# Mutations in a minibinder against ribosomal protein uS4

The target is small ribosomal subunit protein uS4 from Thermoplasma acidophilum: MGDPKFHHKKYSTPRHPWEKERIDEENKIVVKYGLKNKKEIWRSEALLSSIRSQARDLRARLRTNDVNAQKQLERMIKRLNRYKLLSENATLDDVLSLTVENILDRRLQTIVFRKNLAISVRQARQLITHGHISVAGRRVTVPGMLVEAKDEDTIAYEENSPVANELHPIRQALLAPAQRSAEMKEGQGEASEEGETDE

The starting design is an 84-residue minibinder: HEGGKGLTSSELRTFLKEVAENAKEYKEMTEEELQEVAKALAEKYDIPEEIVRNMIVEMAKLKDEEVRAFKRQMYDILGDPDDQ

The site combines a helical surface, including target Trp42, Leu47, Ile51 and Tyr83, with a loop bearing Val142, Met145 and Leu146. Target Lys39, Arg43, Arg79 and Arg82 add positive charge. The binder meets this site with helices 1, 3 and 4. All structures and binding effects here are computed, and none has been measured.

Design 1. Changing binder glutamate 58 to aspartate, in helix 3, improves predicted binding. Both residues lie against target Lys39 and form a salt bridge with target Arg43, so the contacts do not explain why the shorter acid is preferred. This becomes the working design.

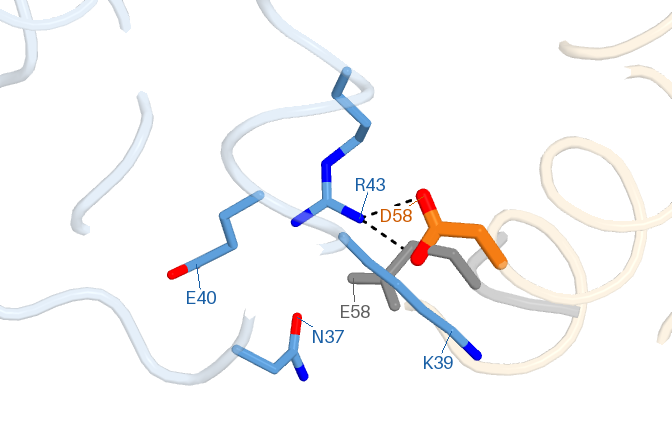
Glutamate 58 (gray) to aspartate (orange), with target Asn37, Lys39, Glu40 and Arg43 in blue. These views use one predicted model apiece and draw its polar contacts as dashes; the text counts only contacts that most of the models share.

Design 2. Mutating binder phenylalanine 70 to proline is predicted to be strongly deleterious. The ring, in helix 4, rests on target Arg43 and Leu47, whereas the mutant cannot be placed reliably on the target. Proline removes that packing surface and probably distorts the helix. Phe70 stays.

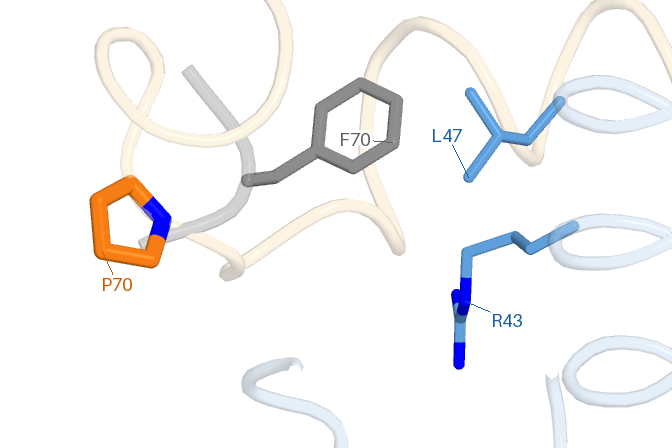
Phenylalanine 70 to proline, with target Arg43 and Leu47.

Design 3. With binder arginine 13 to lysine and aspartate 58 to glutamate together, predicted binding is reduced. Either residue at 13, in helix 1, only grazes target Ser50 and Gln54, and position 58 keeps its contacts with target Lys39 and Arg43. Undoing design 1 plausibly contributes, but the effect of lysine alone is unknown. Neither mutation is kept.

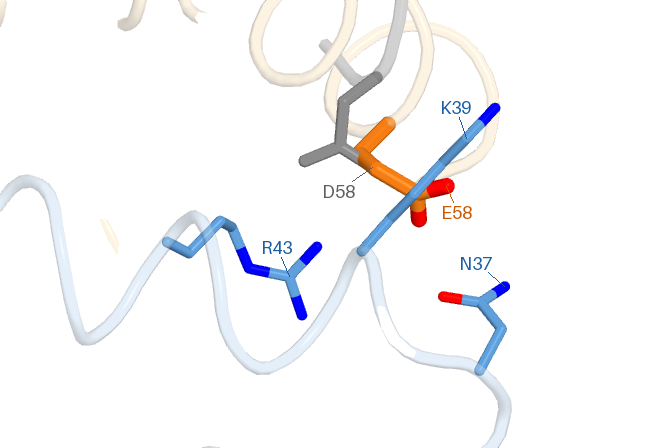
Aspartate 58 to glutamate, with target Asn37, Lys39 and Arg43.

Design 4. In binder helix 4, glutamine 73 to glutamate leaves predicted binding essentially unchanged. The similarly shaped glutamate still touches target Leu146 and hydrogen-bonds to its backbone, although contact with target Met145 is lost. The binder shifts, and its Met55 and Asp58 replace Asn54 against target Trp42. The working design retains glutamine.

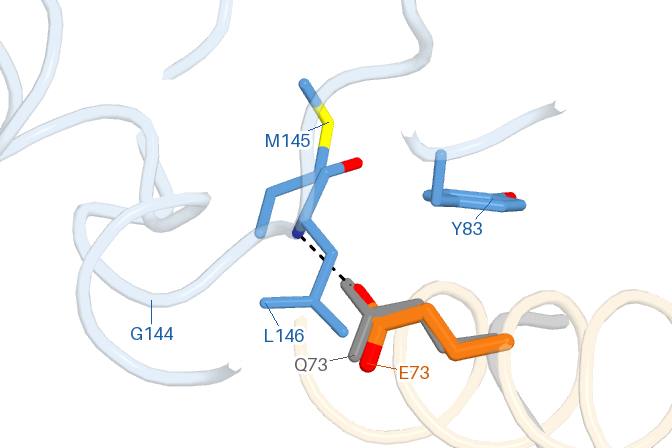
Glutamine 73 to glutamate, with target Tyr83, Gly144, Met145 and Leu146.

Design 5. Binder aspartate 76 to tryptophan, also in helix 4, greatly reduces predicted binding. Although close to the like charge of target Glu148, the aspartate forms a salt bridge with target Arg82 and a hydrogen bond with target Tyr83. The bulky, neutral indole cannot supply that charge pairing, which may be why no dependable bound arrangement emerges. The mutation is discarded.

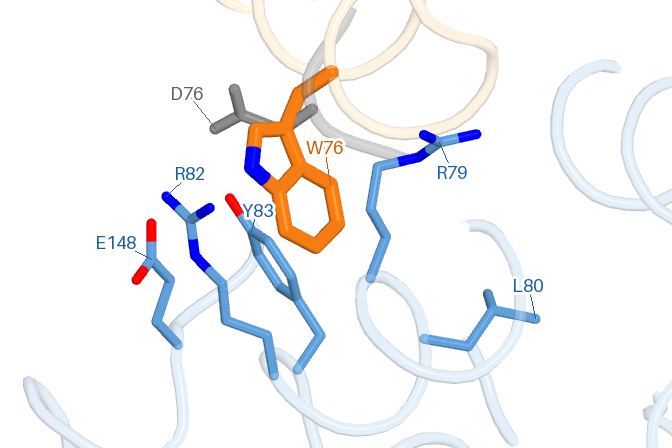
Aspartate 76 to tryptophan, with target Arg79, Leu80, Arg82, Tyr83 and Glu148.

Design 6. Changing binder aspartate 76 to glycine is predicted to be highly deleterious. Glycine has no side chain to offer target Arg82 or Tyr83 and may loosen the helix, and the binder's placement is again uncertain. Excess bulk therefore seems insufficient to explain both results at this position. Aspartate remains.

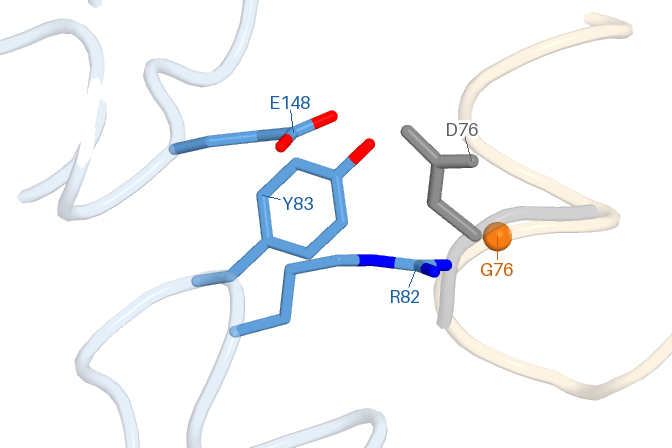
Aspartate 76 to glycine, with target Arg82, Tyr83 and Glu148.

Design 7. In the binder loop between helices 3 and 4, leucine 62 to proline reduces predicted binding. Leucine leans on target Arg43, while proline makes no lasting contact and may constrain the loop. The binder moves, gaining a salt bridge from its Asp58 to target Lys39 but bringing its Glu66 near the similarly charged target Glu40. Proline is not adopted.

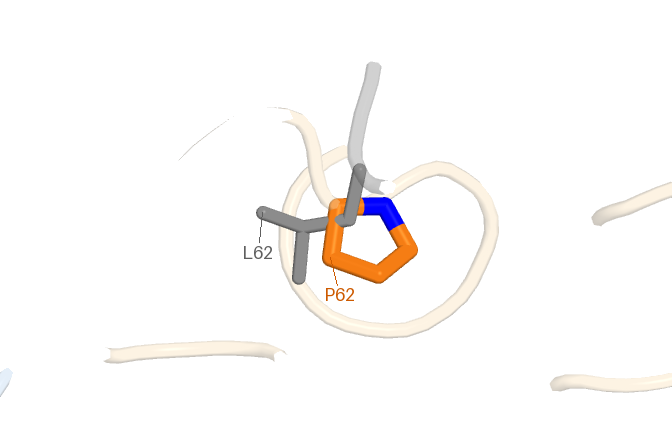
Leucine 62 to proline, with the earlier binder overlaid on the new pose and no target residue near enough to draw.

Design 8. When binder glycine 4 to glutamate is combined with aspartate 76 to arginine, predicted binding is sharply reduced. Gly4, in the N-terminal loop, has no stable target contact, and the mutant complex is too uncertain to interpret. Arginine would put positive charge beside target Arg82, a likely cause given designs 5 and 6, though the mutations are not tested separately. Both are dropped.

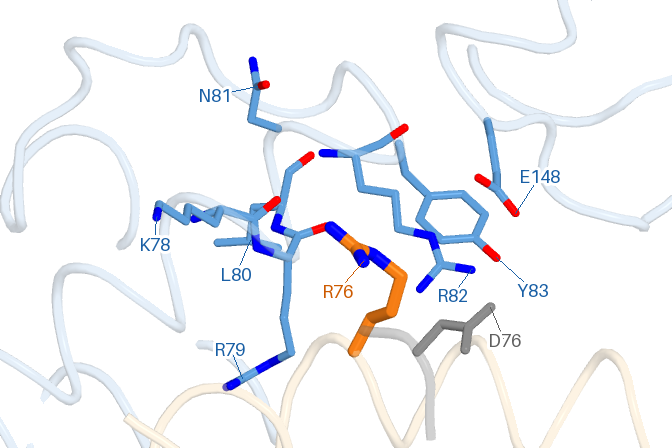
Aspartate 76 to arginine, overlaid on the earlier pose, with target residues including Arg79, Arg82, Tyr83 and Glu148.

Design 9. Pairing binder asparagine 54 to aspartate with leucine 62 to methionine is predicted to be beneficial. Position 54, in helix 3, leaves target Trp42 for a salt bridge with target Lys36, a hydrogen bond with Asn37 and packing against Lys39. Position 62 moves from target Arg43 to Val142. As the binder resettles, its Ser9 gains hydrogen bonds to target Ser50 and Gln54. An acid suits the lysines and methionine suits the nonpolar valine, but neither can be credited alone. Both enter the working design.

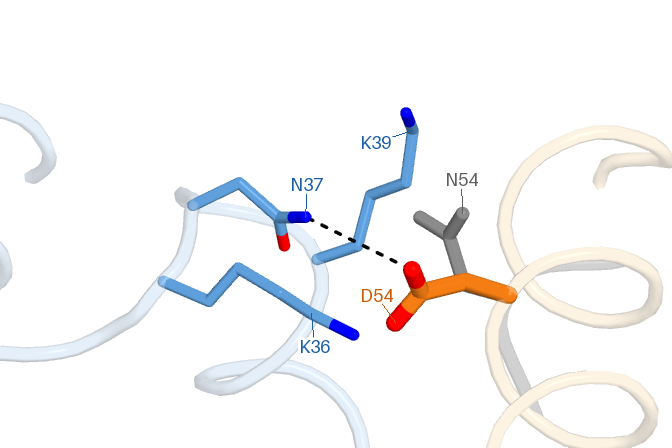
Asparagine 54 to aspartate, with the earlier binder overlaid on the new pose beside target Lys36, Asn37 and Lys39.

Design 10. Binder leucine 78 to asparagine, in helix 4, strongly reduces predicted binding. Asparagine preserves contact with target Leu47 and the backbone hydrogen bond to target Gln54, and even adds a hydrogen bond to target Ser50. However, the binder shifts, and its Phe15 and Ile47 leave target Trp42. A polar amide probably suits target Leu47 less well than leucine, which is retained.

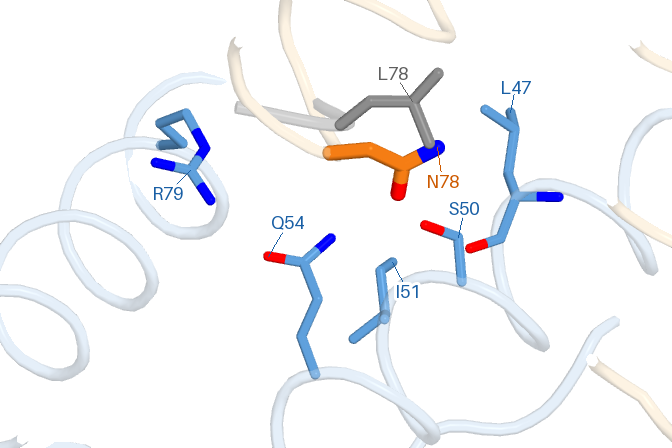
Leucine 78 to asparagine, with target Leu47, Ser50, Ile51, Gln54 and Arg79.

Design 11. In binder helix 1, serine 9 to tyrosine is predicted to be roughly neutral. Hydrogen bonds to target Ser50 and Gln54 give way to packing against the same residues, and binder Phe70 loses contact with target Arg43. The new packing may offset these losses. The working design keeps serine.

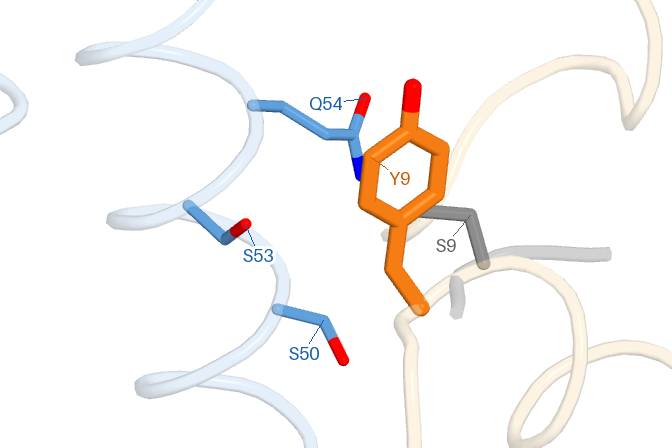
Serine 9 to tyrosine, with target Ser50, Ser53 and Gln54.

Design 12. On changing binder leucine 12 to isoleucine, in helix 1, predicted binding is greatly reduced. Leucine nestles against target Trp42, Ala46 and Leu47, whereas isoleucine sits by the more polar Ser49 and Ser50. Binder Phe15 and Ile47 also lose target Trp42 as the pose changes. Branching nearer the backbone may fit this patch poorly, and the mutation is rejected.

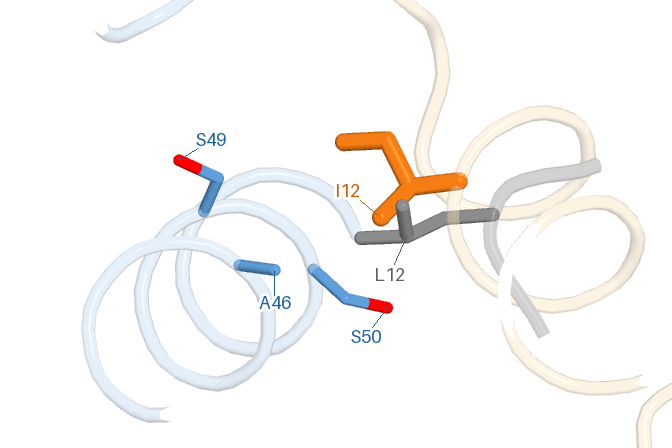
Leucine 12 to isoleucine, with the earlier binder overlaid on the new pose beside target Ala46, Ser49 and Ser50.

Design 13. Lysine 5 to glutamine, in the binder's N-terminal loop, is predicted to be strongly deleterious. Lysine only brushes target Ser49 and glutamine has no persistent partner, so local contacts do not explain so large an effect. The binder does move, separating its Leu12 from target Ala46 and its Phe15 from target Trp42. Lysine stays.

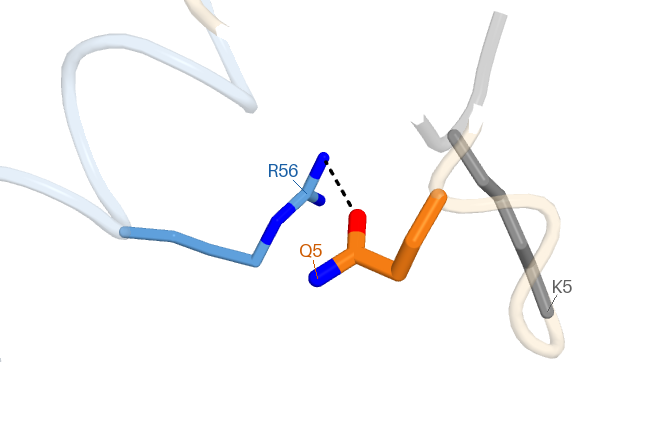
Lysine 5 to glutamine, with the earlier binder overlaid on the new pose beside target Arg56.

Design 14. Mutating binder glutamine 73 to leucine sharply reduces predicted binding. Glutamine lies against target Tyr83, Met145 and Leu146 and hydrogen-bonds to the Leu146 backbone, while the mutant has no well-defined placement. Since glutamate keeps that bond and is tolerated in design 4, a polar tip appears important. Glutamine is kept.

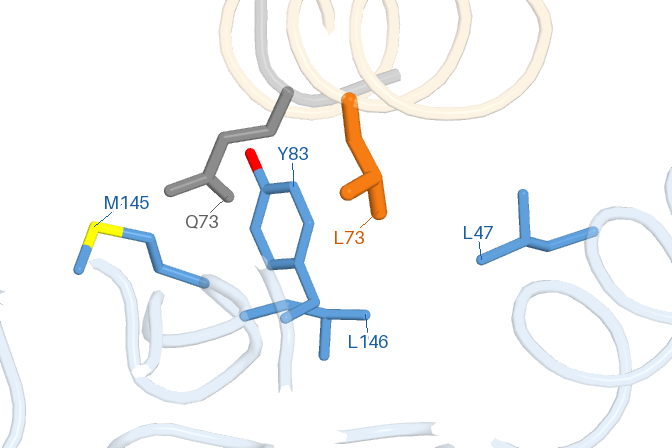
Glutamine 73 to leucine, with target Leu47, Tyr83, Met145 and Leu146.

Design 15. Binder isoleucine 47 to leucine, in the loop before helix 3, is predicted to be highly deleterious. Isoleucine contacts target Trp42, but leucine finds no steady partner. In the shifted complex, binder Phe15 also leaves that tryptophan, and binder Glu50 and Ile51 leave target Lys39. Side-chain shape seems to matter beyond hydrophobicity, and isoleucine remains.

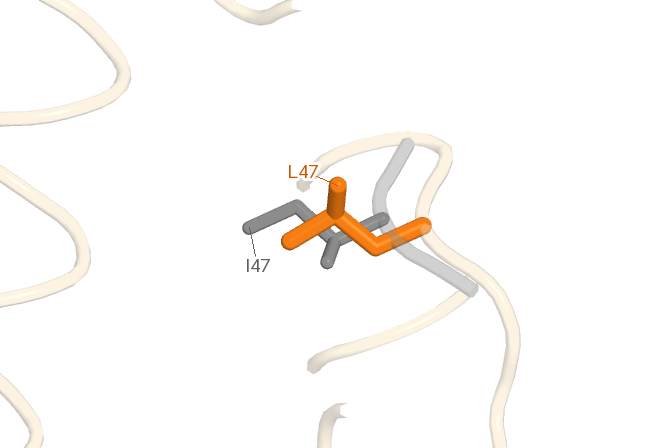
Isoleucine 47 to leucine, with the earlier binder overlaid on the new pose and no target residue within drawing range.

Design 16. With binder valine 57 to glutamate, in helix 3, predicted binding is improved. Neither residue touches the target consistently, so direct contacts offer no explanation. Longer-range attraction to the basic site, or glutamate's greater helix propensity, could contribute. The mutation joins the working design.

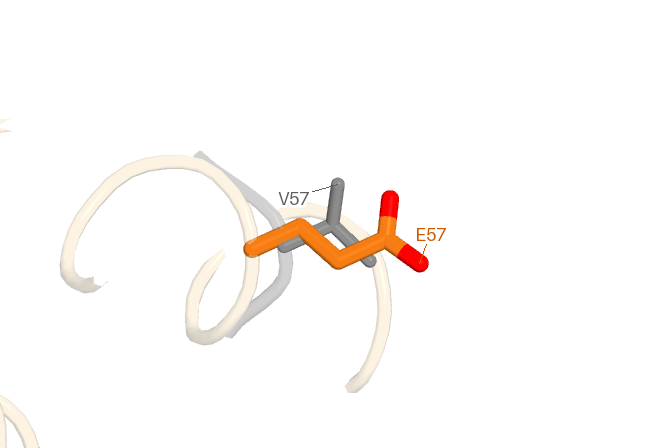
Valine 57 to glutamate, with no target residue close enough to show.

Design 17. At the binder's N-terminus, histidine 1 to tryptophan leaves predicted binding about unchanged. Histidine has no regular target contact, while tryptophan reaches target Glu45. This contact from a probably flexible end appears to add little, and the mutation is not carried forward.

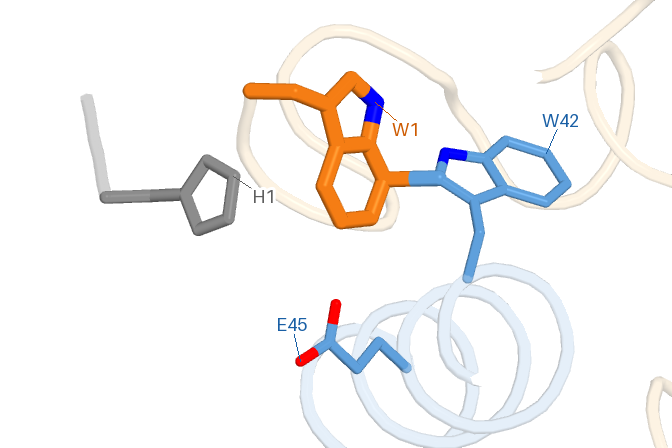
Histidine 1 to tryptophan, with the earlier binder overlaid on the new pose beside target Trp42 and Glu45.

The best overall is design 16, which has a confidently modelled interface and greatly improved predicted binding over the start. It carries asparagine 54 to aspartate, valine 57 to glutamate, glutamate 58 to aspartate and leucine 62 to methionine.

Its sequence is: HEGGKGLTSSELRTFLKEVAENAKEYKEMTEEELQEVAKALAEKYDIPEEIVRDMIEDMAKMKDEEVRAFKRQMYDILGDPDDQ

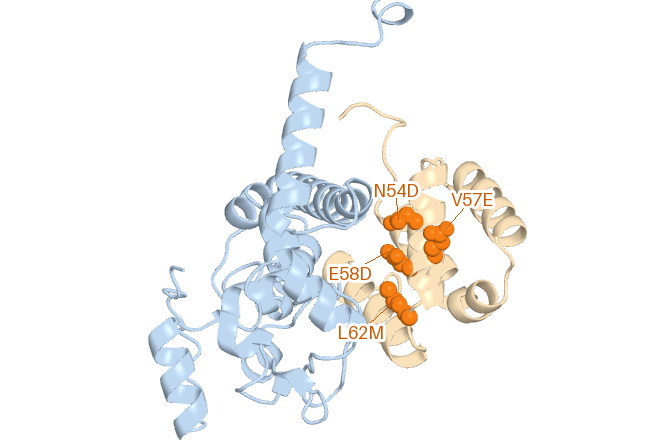
The final complex, with the target pale blue, the binder pale orange and side chains that differ from the start as orange spheres.

For this target, the predictions favor an acidic helix 3. Binder Asp54 pairs with target Lys36, and binder Asp58 with target Lys36 and Arg43, while glutamate at 57 helps without direct contact. They also favor closely fitted hydrophobic side chains around target Trp42, notably binder Leu12, Phe15 and Ile47. Several of the large predicted losses coincide with binder Phe15 leaving that tryptophan.

On binder helix 4, the preferred residues are phenylalanine at 70 against target Arg43, a hydrogen-bonding side chain at 73 for the target Leu146 backbone, aspartate at 76 for target Arg82 and Tyr83, and leucine at 78 against target Leu47. Binder Met62 fits beside target Val142, and binder positions 1 and 9 tolerate the aromatic residues tried. The predictions argue against proline at 62 or 70, a nonpolar residue at 73, loss of the acid at 76 and a polar residue at 78. They also disfavor mild-looking mutations, namely lysine 5 to glutamine and exchanges between leucine and isoleucine at 12 or 47.